The target is a helix-turn-helix domain protein from Planctomycetota: MWYTTTQTAQRIGIDRKTLMRYLKEGRIKGYRIGGRTKFMEGDIHEYLEGNRINNGYPSCNNKEKRSGISTKRIRQAV

The starting design is a 72-residue minibinder: SPAEKRAWDRMLDISFGIEDELNAAEAAGIPPEEDPPVVAKIRELKRILRPEHVDWIRENGMDEIIRLLRAQ

The predicted pose of the binder on its target:
Amino acid sequence: MWYTTTQTAQRIGIDRKTLMRYLKEGRIKGYRIGGRTKFMEGDIHEYLEGNRINNGYPSCNNKEKRSGISTKRIRQAV
Amino acid sequence: SPAEKRAWDRMLDISFGIEDELNAAEAAGIPPEEDPPVVAKIRELKRILRPEHVDWIRENGMDEIIRLLRAQ
Repeated sequence: MWYTTTQTAQRIGIDRKTLMRYLKEGRIKGYRIGGRTKFMEGDIHEYLEGNRINNGYPSCNNKEKRSGISTKRIRQAV
Repeated sequence: SPAEKRAWDRMLDISFGIEDELNAAEAAGIPPEEDPPVVAKIRELKRILRPEHVDWIRENGMDEIIRLLRAQ
């Protein structure tokens, strides 16, 4: 199921400008579909899990695996 | 500067609002070029848009907005 930028921002508790910045920084995955950005449930969940404070350290999970994915490397699903 | 910040915030608010209207038009099966809320917001954006704003819109994958700005 696809989530809009507005829905995703509301879900994770940040404003939409911040969400787009996080997307560019590779903190969350997103997809370009029809000239807009969409998010999948699994990608939102992955973001939330990566920000879970499990041992006193924020964002320790999967951090380096996502940091290399910028908005310029995101490919539009056709 | 405060004036520059207000211009950015206005552009961002309108641009994200256009995306909301585009998502609604898609759900309703309405072509965006023919959807009054989309057309109105595109025209509002055109009135306040600055060159550096266009770069931001393009860099953030808002290609449908770019297309509509050119068509309107």

The target's site combines a helix bearing R16, K17, M20 and K24 with a strand-and-loop segment from R32 to K38, and takes in T4 to T6. It is rich in positive charge, and the binder meets it with helices 1, 3 and 4. Every structure and outcome here is computed rather than measured.

What do D20H and N23Y do in binder helix 1? D20 hydrogen-bonds to target T6 and forms a salt bridge with R16, while N23 rests against T4 and R36 and hydrogen-bonds to R36 and K38.

Result: The variant scores far below the start, with no reliable binding arrangement. Lost charge or added bulk could be responsible.

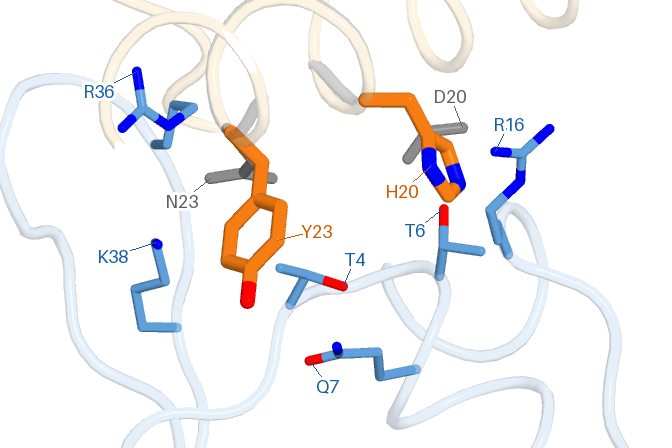
N23Y and D20H are laid onto the earlier pose, old side chains gray and new ones orange, with target T6, R16, R36 and K38 in blue. These views use one predicted model apiece and draw its polar contacts as dashes; a bond that most other predictions lack is treated as absent in the text.

How does D20N fare alongside E26L? Both replace helix 1 acids, which pair with target R16 and R36 respectively.

Result: Predicted affinity decreases sharply, and the binder's placement becomes uncertain. Removing negative charge opposite the arginines is a likely cause.

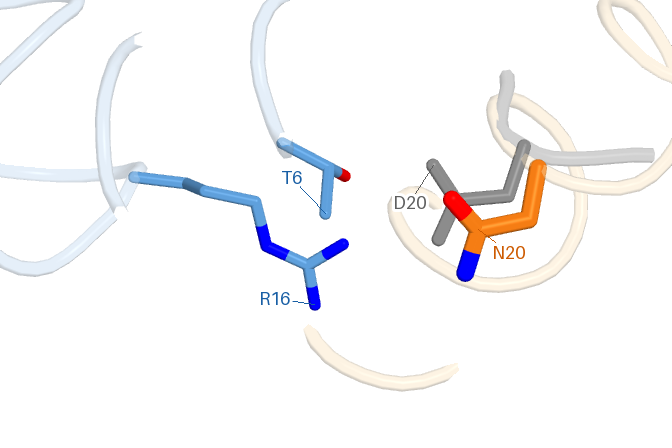
D20N is overlaid on the earlier pose near target T6 and R16.

What about E19K with M62L? E19 in helix 1 lies against target R36, and the binder's loop residue M62 grazes G35.

Result: This pair is far inferior by the score and yields no dependable complex. Lysine may be repelled by R36, though its effect is not isolated.

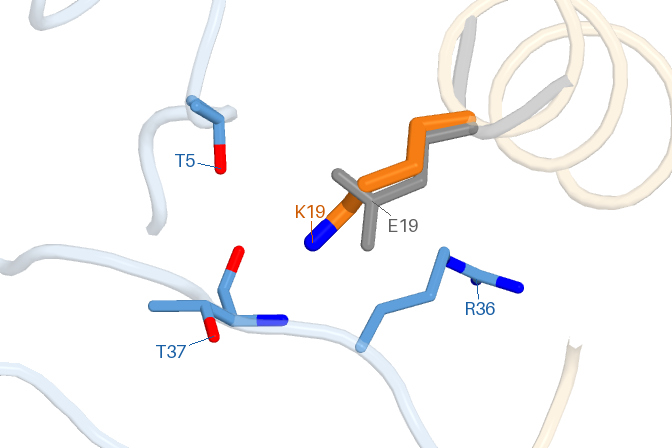
E19K is overlaid on the earlier pose near target T5, R36 and T37.

What follows from N60R and M62E? N60 in helix 3 touches target M20, while M62 only skims G35.

Result: The variant scores far below the start, without a convincing docked position. Arginine may be ill suited to nonpolar M20 and nearby K24, but the glutamate could also contribute.

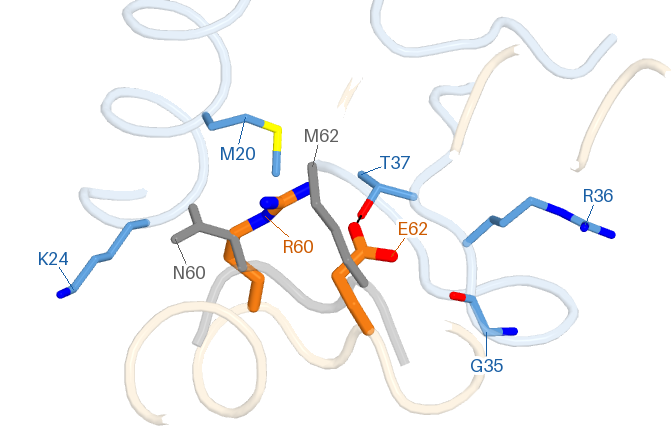
N60R and M62E appear with target M20, K24 and G35 to T37.

Does N23E alone help or hurt? It puts an acid where asparagine touches target T4 and hydrogen-bonds to R36 and K38.

Result: Predicted affinity decreases. E23 still touches T4 and forms salt bridges with R36 and K38, so the contacts do not explain the loss. Perhaps the longer side chain fits less comfortably.

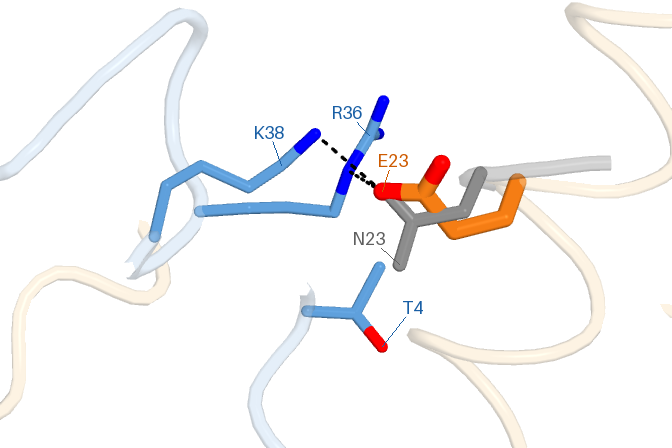
N23E is shown among target T4, R36 and K38.

What happens with E19Y and G61Y? E19 leans on target R36, and G61, in a binder loop, brushes R32, G35 and R36.

Result: The score falls far below that of the start, and no trustworthy pose emerges. The rings may crowd the interface, or the loop may need glycine's flexibility.

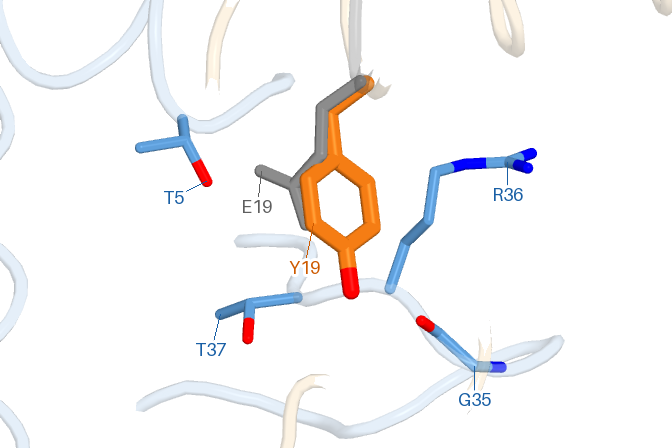
E19Y is overlaid on the earlier pose near target T5 and G35 to T37.

How do N60M and E64L compare with the start? N60 touches target M20. E64, in helix 4, forms a salt bridge with R36 and meets G35 through packing and a backbone hydrogen bond.

Result: Predicted affinity increases, and both replacements carry forward into the best design so far. M60 lies against M20 and K24 and makes a backbone hydrogen bond with T37, while L64 keeps the G35 contacts and rests on R36. Nonpolar packing plausibly helps, though this variant cannot divide the credit.

The binder also shifts. Its E19 trades packing for a salt bridge with R36, and its R58 and G61 gain backbone hydrogen bonds with R32 and T37 respectively. Its F16 loses contact with T5, and its D20 with T6.

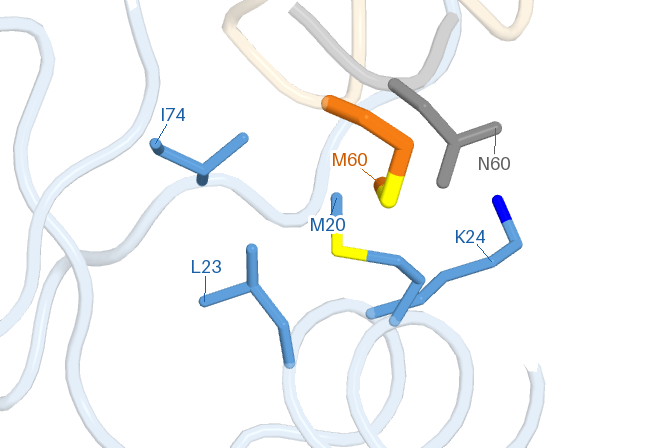
N60M is shown with target M20, L23, K24 and I74.

On this new background, what do D20R and L64V do? D20 pairs with target R16, and L64 contacts G35 and R36.

Result: The variant scores far below the best design so far and cannot be placed reliably. Arginine facing R16 suggests repulsion, and valine is also less suited to helices than leucine.

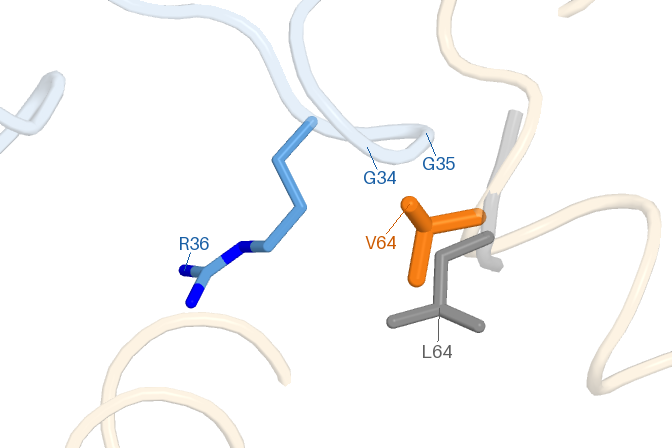
L64V is overlaid on the earlier pose beside target G34, G35 and R36.

What is the effect of E59Y in helix 3? E59 has a salt bridge with target K24, a backbone hydrogen bond with R32 and a contact with Q76.

Result: Predicted affinity decreases greatly. Y59 retains only the backbone bond, which suggests that the acid's pairing with K24 matters.

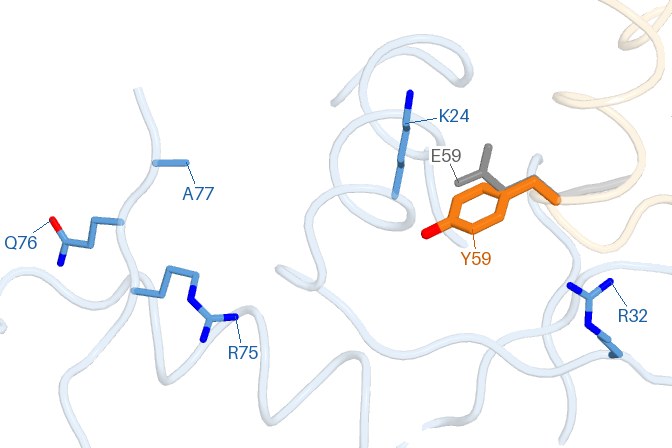
E59Y appears with target K24, R32, R75 and Q76.

How does L22I fare? L22 in helix 1 rests against target R36, and isoleucine has the same atoms, differently branched.

Result: It is far inferior by the score. I22 still touches R36, but the binder shifts, losing its E19 salt bridge to R36 and gaining one from its D13 to K17. Branching near the backbone may disturb the fit around R36.

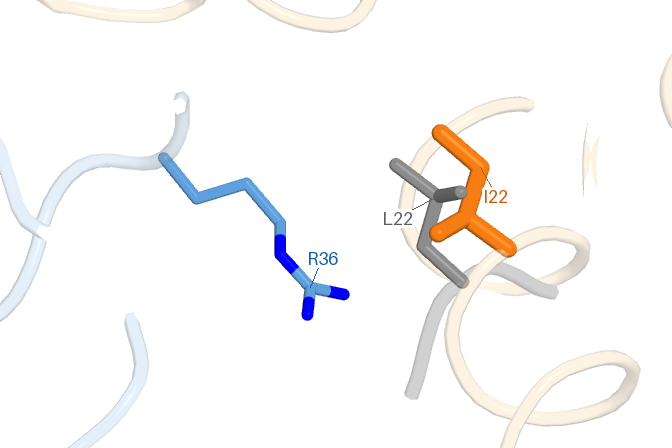
L22I is shown beside target R36.

What comes of M60K with D63N? M60 contacts target M20, K24 and T37. D63 in helix 4 pairs with R32 and sits against G35, bonded backbone to backbone.

Result: Predicted affinity decreases steeply, leaving no credible pose. Both replacements make the binder more positive, which probably suits this basic surface poorly.

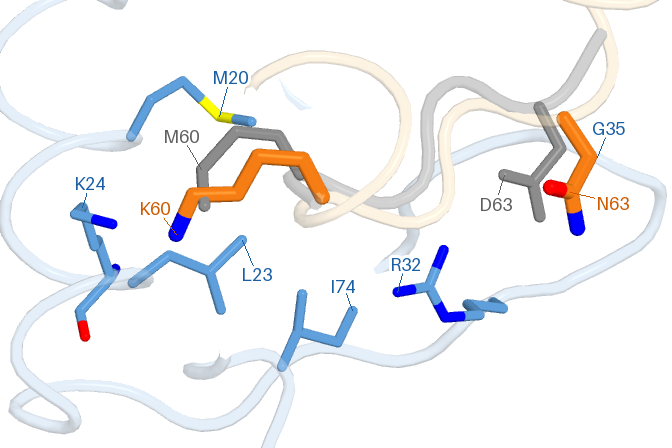
M60K and D63N are overlaid on the earlier pose near target M20, K24, R32 and G35.

And F16H with D63S? F16 in helix 1 lies across target R16, K17 and M20, with a backbone hydrogen bond to R16, while D63 engages R32 and G35.

Result: The pair scores far below the best design so far, and its docking is unresolved. Losing either the nonpolar ring or the salt bridge could explain this.

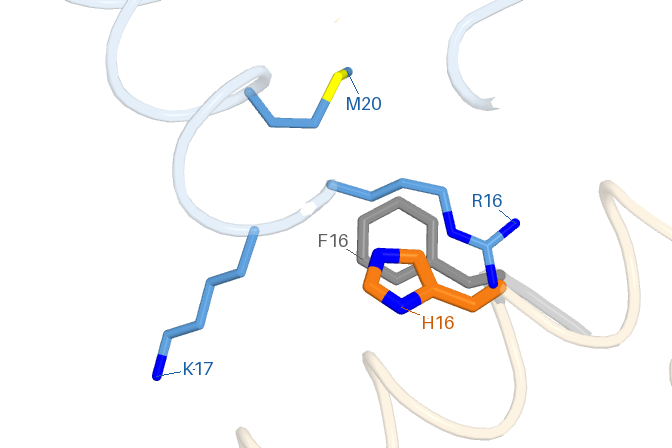
F16H is overlaid on the earlier pose beside target R16, K17 and M20.

What does L22Q do, putting a polar amide where leucine meets target R36?

Result: By the score it is far inferior, and no reliable complex is found. Taken with L22I, this suggests that both leucine's shape and its nonpolar surface suit the hydrocarbon stretch of arginine.

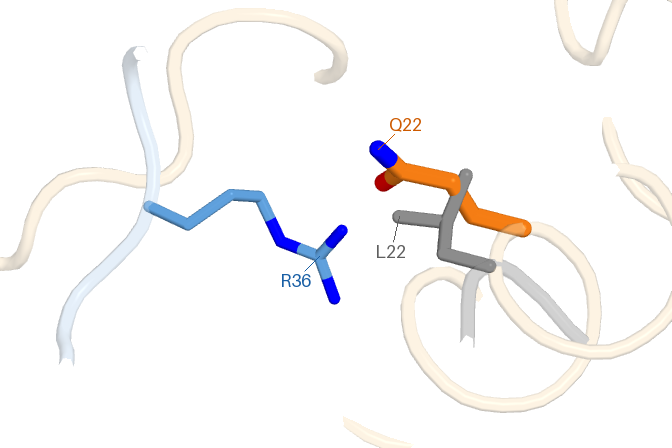
L22Q appears next to target R36.

What if L22I comes with D55E? L22 touches target R36, whereas D55 in helix 3 has no lasting target contact.

Result: The variant scores below the best design so far. I22 keeps its R36 contact and E55 finds no steady partner. Binder E19 again loses its salt bridge, while D13 pairs with target K17 and D20 hydrogen-bonds to T6. The loss is milder than with L22I alone, so D55E may help indirectly.

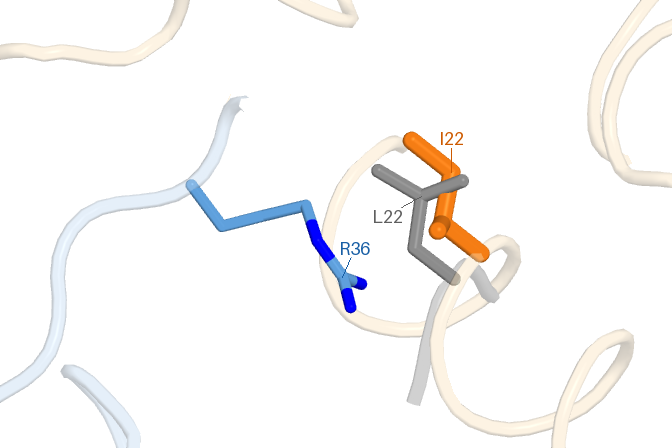
L22I is drawn with target R36.

How does M60I compare? It puts a branched nonpolar side chain where methionine spans target M20 and K24.

Result: Predicted affinity decreases. I60 keeps the M20 contact and the T37 backbone bond but loses K24, and binder D63 stops packing against G35. New contacts from binder D13, E19 and W56 to target K17, T5 and K24 respectively do not compensate. Methionine's reach seems useful.

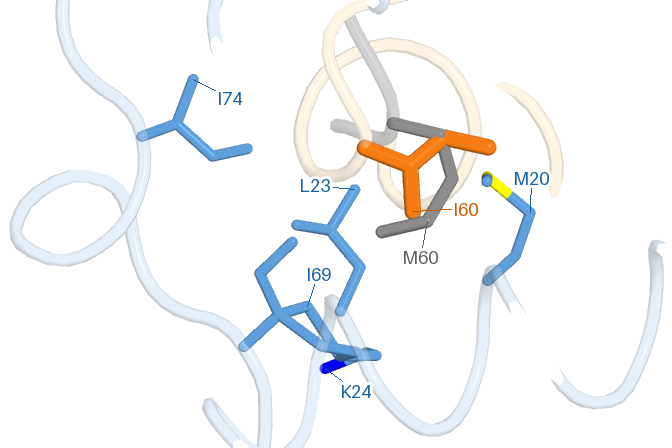
M60I is shown among target M20, L23, K24, I69 and I74.

What happens when M60N restores the original residue, removing methionine from target M20 and K24 while L64 stays?

Result: This reversal scores far below the best design so far. N60 keeps the M20 and T37 contacts but misses K24, and binder W56 loses M20, although binder N23, E26 and G61 gain contacts with T4, K38 and T37. This isolates the value of M60, probably as a long nonpolar side chain.

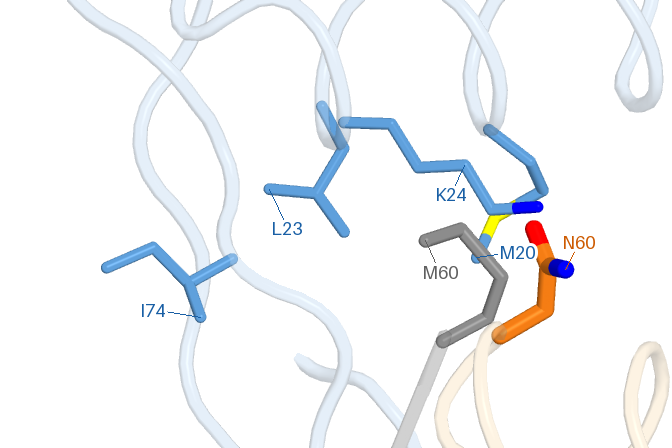
M60N appears with target M20, L23, K24 and I74.

What does N23S do? It shortens a helix 1 residue that now hydrogen-bonds to target R36.

Result: The variant scores above the best design so far, and the replacement is kept. S23 retains the R36 bond, binder D13 gains a salt bridge with K17, and binder D20 regains its bond to T6. A small polar residue may let the helix settle better, consistent with the losses in variants carrying glutamate or tyrosine here.

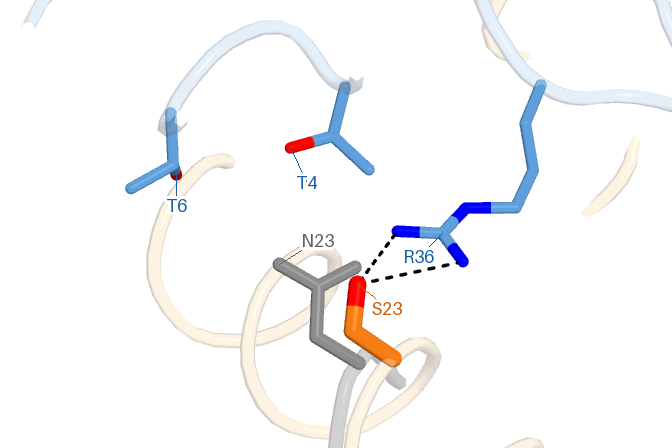
N23S is shown with target T4, T6 and R36.

The best design overall carries N23S, N60M and E64L, scores far above the start and has a confidently predicted interface: SPAEKRAWDRMLDISFGIEDELSAAEAAGIPPEEDPPVVAKIRELKRILRPEHVDWIREMGMDLIIRLLRAQ

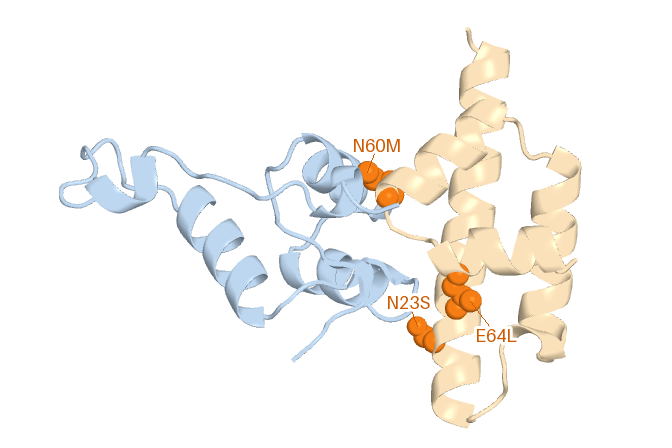
The final complex shows the target in pale blue and the binder in pale orange, with the side chains changed by N23S, N60M and E64L as orange spheres.

The predictions favor a binder with well-fitted nonpolar contacts surrounded by acids. Single replacements give the clearest evidence: long, flexible M60 against target M20, L23 and K24; leucine at 22 and small, polar S23 against R36; and acidic E59 beside K24 and R75. The modelled interface also uses F16 across target R16, K17 and M20, the acids D20 at R16, E19 and E26 at R36, and D63 at R32, and backbone bonds from G61 to T37 and from D63 and L64 to G35. These positions change only in pairs, so their individual importance is less certain.

The predictions disfavor added positive charge, larger residues at 23, isoleucine or glutamine at 22, and shorter side chains at 60. Even on this basic target, an extra salt bridge does not guarantee higher predicted affinity.